Side-chain changes in a minibinder against a DUF3107 protein

The target is a DUF3107 domain-containing protein from Micrococcaceae, and the sequence used here may be just one domain of it.

Target sequence: MIKRHSDLVLEITAHDPHTIESDLNTAVDIARQHAILEGRHGILVTQHGYTSYTVAVSRDVPFGQTHERRELGPSAG

The binder is an 83-residue minibinder that meets the target with two helices.

Starting sequence: NSHKIMSQLIELADKIVIAIRANMMIENVQEEIAALEGEGESKEVERELKEAKIFLKDYEELRKEKAAEYAEAKRLYEALLAQ

Modelled complex:
């Protein structure tokens, strides 16, 4: 579900690099459109593993910027 | 006009971030491989290690396919900023 006035979080899981690239590009495009409409915050891509990601409009990222960070543990998959 | 240029800069910046992401994704799977090699022997560890090594090889090939796209996006971004 996508909310017009609240944080957007999209979750991506895939085991194929082409699918991951395609899905991440799509999720970033959706998040960018939402961020531009709100005009307040930027985009945060979080890596939870090599097959698991989230893309969000985040209050911690300045508008017009996209940040990426990792939250991997030793056994994250 | 400045609105059009700003929209172009944002779109190009997103493409540059996506290209830089490829390096981080390769690092992610390399770290998973190292972690799996440090675990005890089991059928599940062997399967996961095989899958991670295949993913790494496939991603490295994908990164090579995207190299020209990344270079062009970076070139255009820098050219727009120089104006």
């Amino acid at each position: 579900m996508i909310k017009r006035h609240s944080d957007l979080v999209l979750e991506i899981t895939a085991h194929d690099p082409h699918t991951i690239e395609s899905d991440l590009n799509t999720a970033v495009d959706i998040a960018r459109q939402h961020a531009i409409l709100e005009g307040r915050h930027g985009i945060l891509v979080t890596q939870h593993g090599y097959t698991s990601y989230t893309v969000a409009v985040s209050r911690d990222v300045p508008f017009g910027q996209t940040h990426e960070r990792r939250e991997l543990g030793p056994s994250a998959g | 006009n400045s609105h059009k240029i700003m929209s172009q800069l944002i779109e190009l910046a997103d493409k540059i971030v996506i290209a830089i992401r490829a390096n981080m994704m390769i690092e992610n799977v390399q770290e998973e491989i190292a972690a799996l090699e440090g675990e005890g022997e089991s059928k599940e560890v062997e399967r996961e290690l095989k899958e991670a090594k295949i993913f790494l090889k496939d991603y490295e090939e994908l990164r090579k396919e995207k190299a020209a796209e990344y270079a062009e996006a970076k070139r255009l971004y820098e050219a727009l900023l120089a104006q």

The site on the target includes a helix bearing Pro17, His18, Ile20, Glu21, Leu24, Asn25, Val28 and Arg32. Strands contribute Gln47, Tyr53, Thr66, Glu68 and Arg70, and loops add His15, Asp16, Tyr50 and Leu72. All structures and binding effects described here are computed, and none is measured. Each step makes one mutation in the running best, initially the starting design, and compares the two.

Step 1 is V17G in the binder's first helix, where the valine rests against the target's Thr66. The predicted affinity conferred by V17G trails that of the running best. No reliable bound structure emerges, but glycine probably costs both side-chain packing and helix stability.

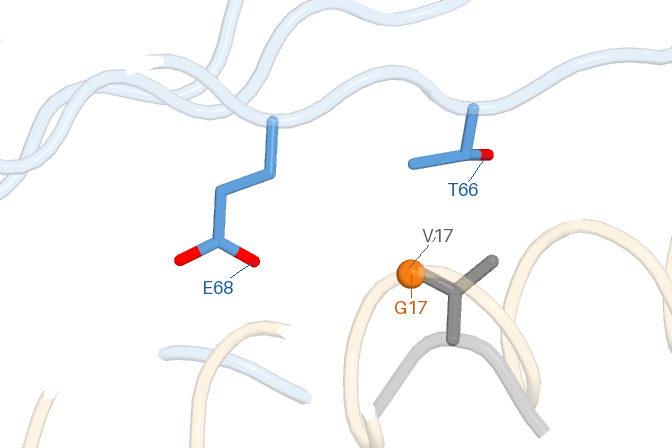
V17G beside the target's Thr66 and Glu68, with the old side chain in gray, the new residue in orange and target residues in blue. Throughout, dashed lines are the polar contacts of just the one model drawn; the text follows the consensus of the predictions, so the two can differ.

Step 2, I18Q, replaces a first-helix isoleucine that touches the target's Asn25. Engineered into the running best, the mutation loosens predicted binding. The variant cannot be placed with confidence, so contacts offer no explanation.

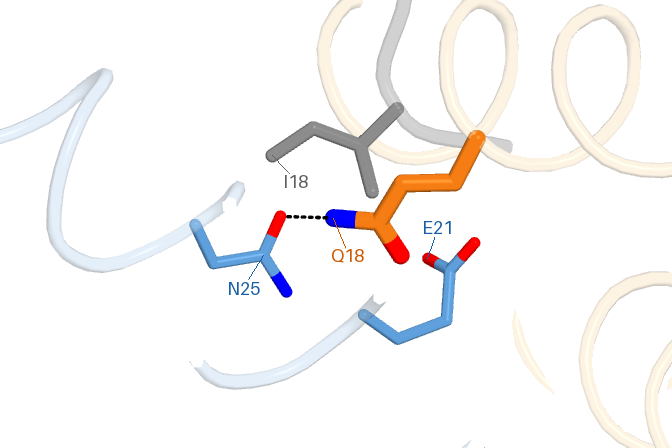
I18Q with the target's Glu21 and Asn25.

Step 3, V17Q, returns to the valine that lies against the target's Thr66. For modelled binding, V17Q is about neutral, and it is not kept. The glutamine leans on the target's Glu68, while the binder's Asp58 comes near the like-charged Asp16 of the target. Taken with the glycine result, this suggests that position 17 benefits from a side chain but need not be hydrophobic.

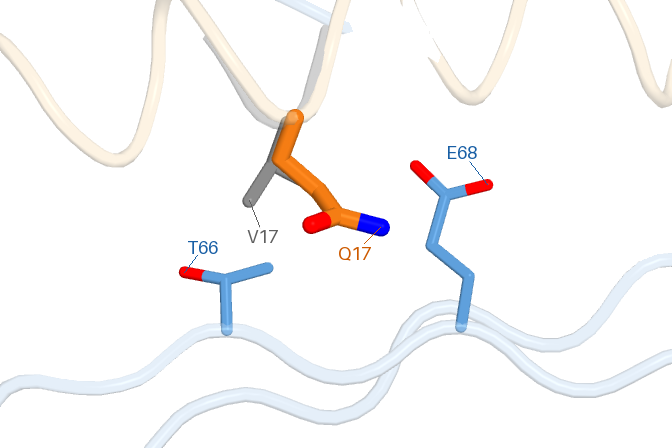
V17Q with the target's Thr66 and Glu68.

Step 4 is F55L in the second helix, where the phenylalanine contacts the target's His15, Asp16, Pro17, Ile20 and Tyr50. Introducing F55L sharply lowers predicted affinity. No dependable complex results, and a likely reason is that leucine cannot cover the surface that the broad aromatic ring spans.

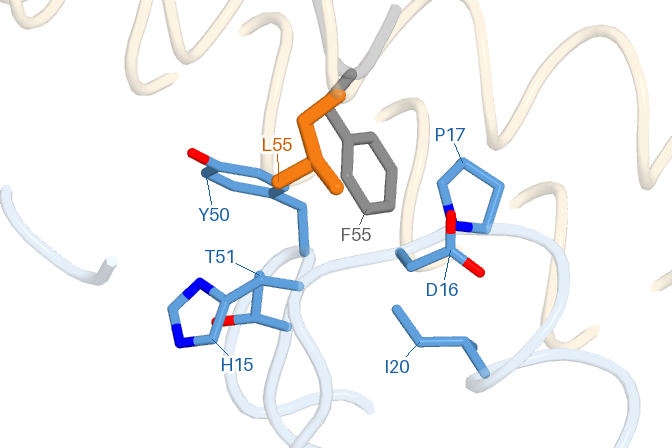
F55L, laid onto the earlier design's pose, among the target's His15, Asp16, Pro17, Ile20 and Tyr50.

Step 5, I10E, alters a first-helix isoleucine lying against the target's Arg32. Basically, I10E pushes predicted binding downward, and the binder's placement becomes uncertain. Glutamate could in principle pair with arginine, but nonpolar contact with the arginine's long stem may be worth more here.

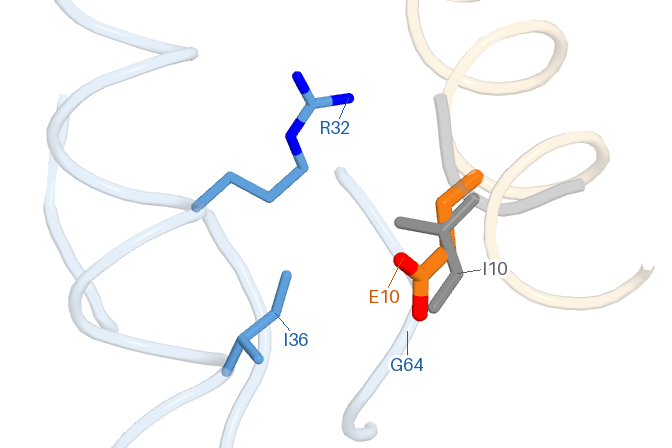
I10E with the target's Arg32, Ile36 and Gly64.

Step 6, L62A, shortens a second-helix leucine nestled against the target's Pro17, His18 and Glu21. The computed affinity falls far below that of the running best. There is no trustworthy structure to inspect, but alanine is presumably too short to reach this part of the target helix.

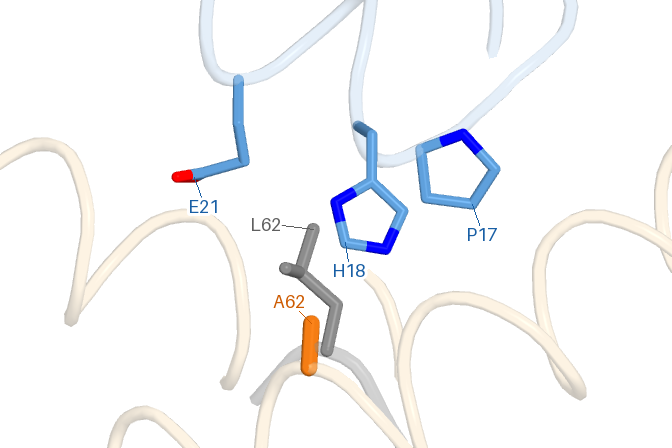
L62A, superimposed on the earlier design's pose, with the target's Pro17, His18 and Glu21.

Step 7, E65R, reverses the charge of a second-helix glutamate that has no consistent contact with the target. Built into the running best, the mutation greatly loosens modelled binding and leaves no well-defined complex. The starting contacts do not explain this, although a bulky positive group may be unwelcome near the target's His18.

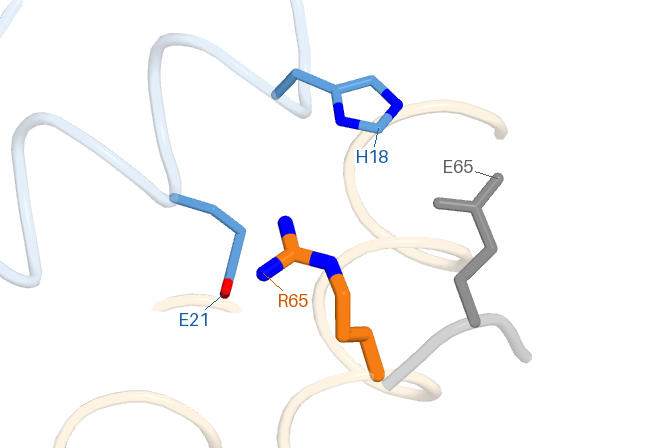
E65R, laid onto the earlier design's pose, with the target's His18 and Glu21.

Step 8 is E27V, at a first-helix glutamate that forms a salt bridge with the target's Arg70. For predicted binding, E27V is strongly detrimental. The bound arrangement is unresolved, but valine cannot pair with a charge and suits helices less well, and either could contribute.

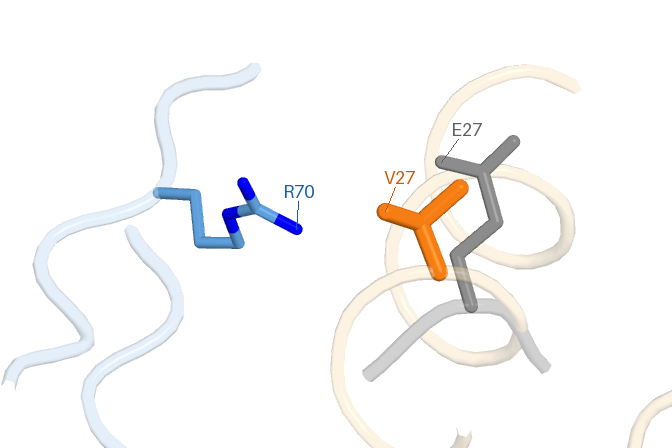
E27V with the target's Arg70.

Step 9, R21D, changes a first-helix arginine that lies against the target's Leu24 and Glu68 and forms a salt bridge with the latter. Introducing R21D lowers the expected affinity by a wide margin. No credible complex is obtained, plausibly because aspartate gives up the arginine's reach and presents a negative charge to an acidic partner.

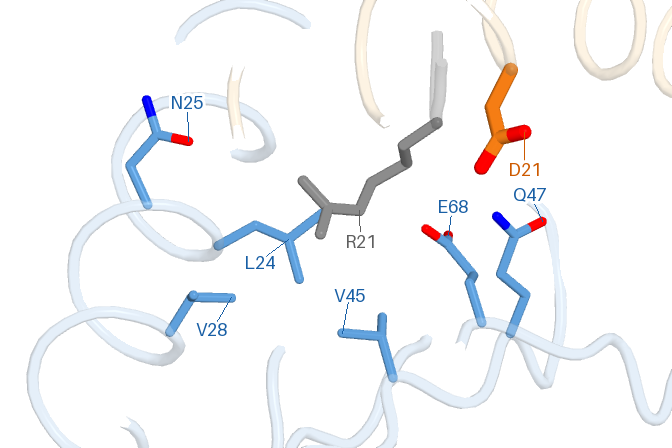
R21D, superimposed on the earlier design's pose, near the target's Leu24, Asn25 and Glu68.

Step 10, I18N, revisits the isoleucine touching the target's Asn25. Basically, I18N leaves predicted binding about where it is, so the running best stands. The asparagine finds no lasting partner. The binder's Ala52 gains contact with the target's Tyr50, while its Ile10 packing and Asp14 salt bridge with the target's Arg32 are lost, as is its Val17 contact with the target's Thr66. These shifts may roughly cancel.

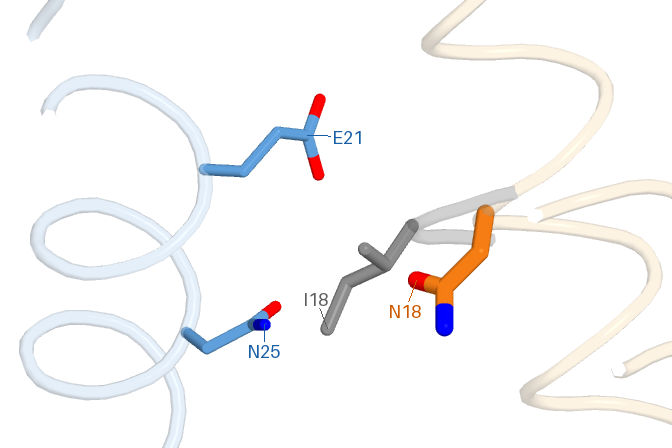
I18N with the target's Glu21 and Asn25.

Step 11, E51L, replaces a second-helix glutamate that only grazes the target's Tyr50. The predicted affinity roughly equals that of the running best, and the mutation is not kept. Leucine makes the same glancing contact, which suggests that this position is peripheral. Other contacts trade off: for example, the backbone of the binder's Met25 gains a hydrogen bond to the target's Gln47, while the binder's Tyr59 loses one to the target's Glu21.

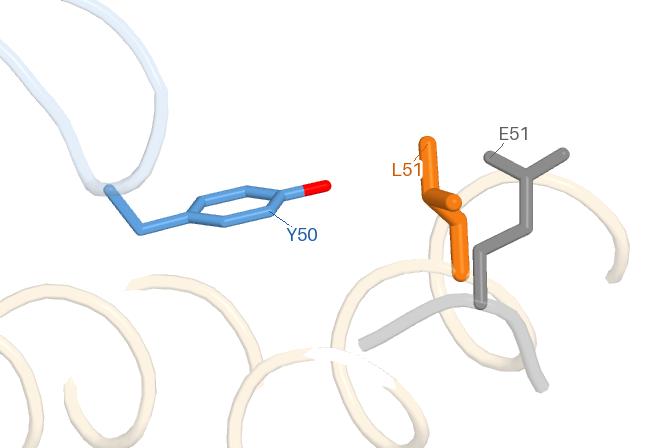
E51L with the target's Tyr50.

Step 12, R21W, puts tryptophan in place of the arginine that meets the target's Leu24 and Glu68. Engineered into the running best, it severely loosens computed binding. The variant has no clear placement, and bulk alone appears to be no substitute for a flexible, charged side chain.

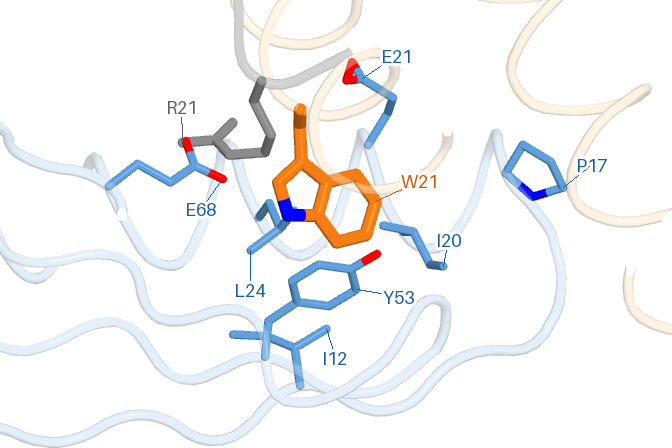
R21W, laid onto the earlier design's pose, near the target's Ile20, Leu24, Tyr53 and Glu68.

Step 13, R21K, exchanges the same arginine, the partner of the target's Glu68, for lysine. For predicted binding, R21K is highly detrimental, again with no reliable complex. Since aspartate, tryptophan and lysine all fare badly, the position probably depends on arginine's particular length and its flat guanidinium group, which can donate hydrogen bonds in several directions.

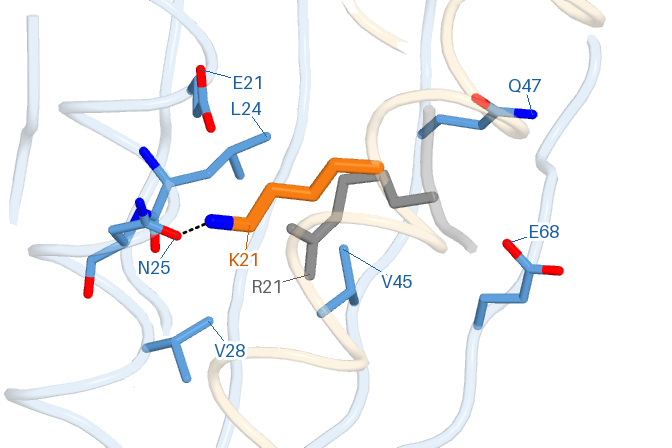
R21K near the target's Leu24, Asn25 and Glu68.

Step 14, Y59A, trims a second-helix tyrosine that touches the target's Pro17 and hydrogen-bonds to its Glu21. Introducing Y59A raises predicted affinity, and this variant becomes the running best. Alanine still reaches the target's Pro17, and the binder's Met25 leaves the target's Tyr53 for its Pro17 and Glu21. Removing the ring may let the binder settle better against the target helix. That apparently outweighs some costs: the binder's Arg21 and Met24 lose packing against the target's Glu68 and Arg70 respectively, and the binder's Asp58 approaches the target's Asp16.

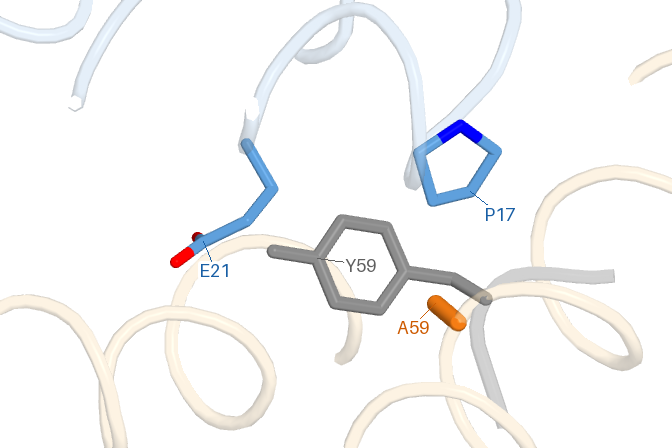
Y59A with the target's Pro17 and Glu21.

Step 15 makes I18N in the design carrying Y59A, where the isoleucine contacts the target's Glu21 as well as its Asn25. Here I18N pushes predicted binding upward, and it is carried forward. Asparagine only brushes those residues. The binder's Arg21 regains packing against the target's Glu68 and leaves its Leu24, while the binder's Asp14 loses its salt bridge to the target's Arg32. The benefit may be indirect, through how the first helix sits. The same mutation is neutral in step 10 and glutamine is harmful in step 2, so the effect seems to depend on the exact side chain and its surroundings more than on polarity.

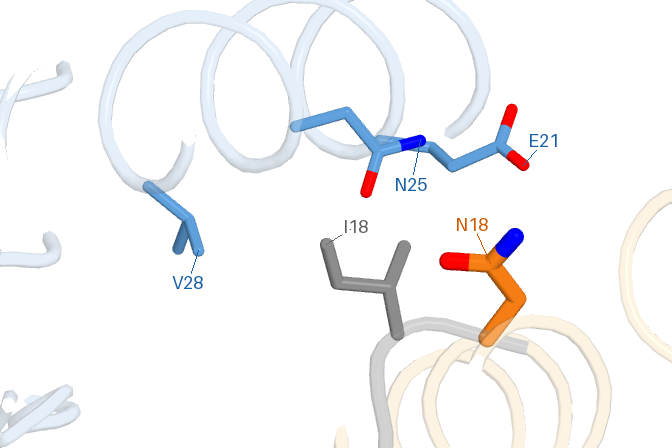
I18N with the target's Glu21, Asn25 and Val28.

Step 16, N28G, removes a first-helix side chain that hydrogen-bonds to the target's Gln47 and Arg70 and rests on its Tyr50. The predicted affinity conferred by N28G exceeds that of the running best, so it joins Y59A and I18N. Glycine itself makes only faint contact. However, the binder's Met24 gains a backbone hydrogen bond to the target's Gln47 and packing against its Arg70, and the binder's Glu27 picks up its salt bridge to that arginine again. Glycine probably makes room for its neighbours to engage, enough to offset its usual cost in a helix.

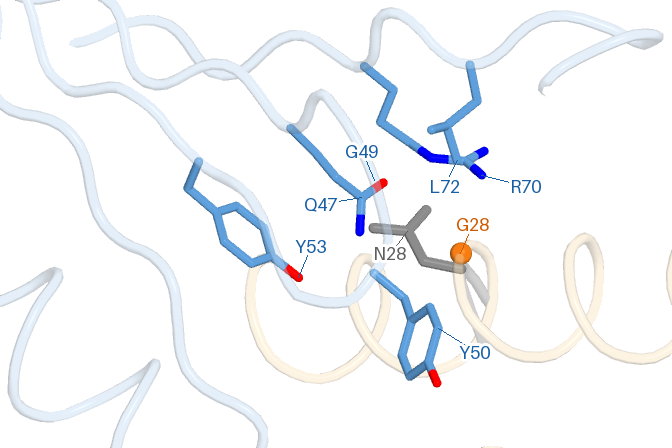
N28G near the target's Gln47, Tyr50, Arg70 and Leu72.

Step 17, A19G, changes a first-helix alanine with no persistent target contact. Placed in the running best, the mutation loosens predicted binding and is dropped. Glycine has no regular partner either, and the binder's Arg21 loses its packing against the target's Glu68. With no crowding to relieve, glycine here may simply weaken the helix.

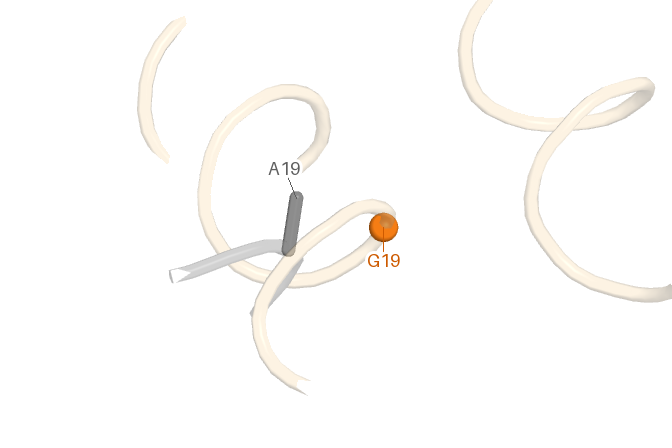
A19G, with the old binder laid onto the new pose and no target residue close enough to be drawn.

Step 18, M24I, replaces a first-helix methionine that lies against the target's Gln47 and Arg70 and bonds to the former through its backbone. For modelled binding, M24I is detrimental, so methionine stays. Isoleucine keeps these contacts and adds the target's Glu68, so the contacts do not account for the decline. Its stiff, branched side chain may fit less comfortably than flexible methionine.

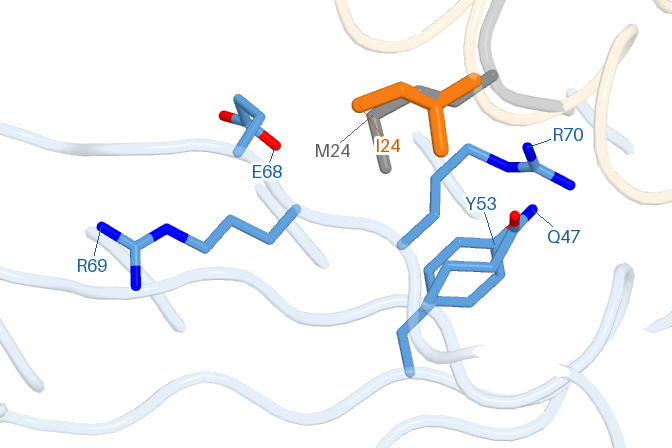
M24I near the target's Gln47, Glu68 and Arg70.

Step 19, E32Y, alters a first-helix glutamate resting on the target's Tyr50. Introducing E32Y lowers predicted affinity, and the running best is unchanged. Tyrosine keeps that contact and reaches the target's Ala76 and Gly77, while the binder's Met24 adds the target's Tyr53 and Glu68. However, the binder's Arg21 and Lys66 lose packing against the target's Glu68 and Glu21 respectively. Contact with the target's possibly mobile chain end may be poor compensation for these losses.

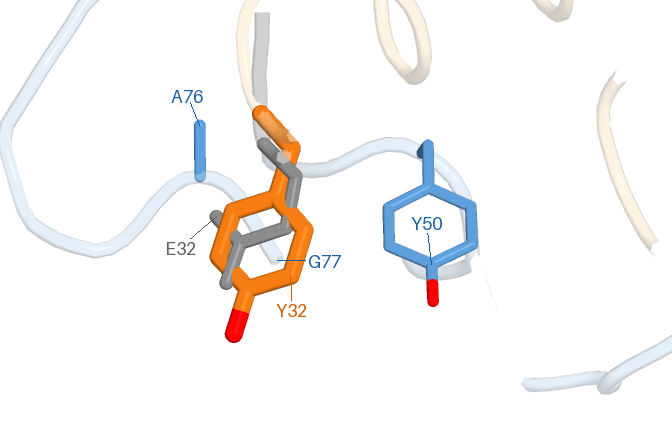
E32Y with the target's Tyr50, Ala76 and Gly77.

The best design overall carries I18N, N28G and Y59A, and its predicted binding ranks far above that of the start, with a confidently modelled interface.

Final sequence: NSHKIMSQLIELADKIVNAIRANMMIEGVQEEIAALEGEGESKEVERELKEAKIFLKDAEELRKEKAAEYAEAKRLYEALLAQ

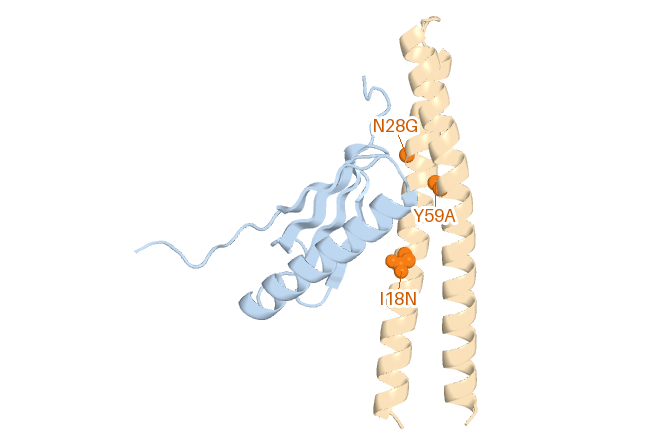
The whole final complex, with the target in pale blue, the binder in pale orange and the side chains that differ from the start as orange spheres.

On the binder's second helix, the predictions favor close packing around the target's Pro17. This means an aromatic ring at position 55, which also reaches the target's Ile20 and Tyr50, a leucine-sized side chain at 62, and a small alanine at 59, with the binder's Met25 joining from the first helix. They also favor glutamate over arginine at 65. In the final model this glutamate hydrogen-bonds to the target's His18, while the binder's Lys66 pairs with the target's Glu21.

On the first helix, the predictions favor specific charge pairing: arginine at 21 for the target's Glu68 and Asn25, and glutamate at 27 for its Arg70. The final model also has salt bridges from the binder's Asp14 and Glu31 to the target's Arg32 and Arg70 respectively, although neither position is tested by mutation. Flexible methionine at 24 and glycine at 28 suit the surface around the target's Gln47, and asparagine at 18 is preferred once position 59 is alanine.

The changes predicted to be most costly are replacing the binder's Arg21, even with lysine, shrinking its Phe55 or Leu62, and giving up its Glu27 or Glu65. The predictions also argue against glycine at binder positions 17 and 19, glutamate at 10, glutamine at 18, isoleucine at 24 and tyrosine at 32, even where the new side chain touches more of the target.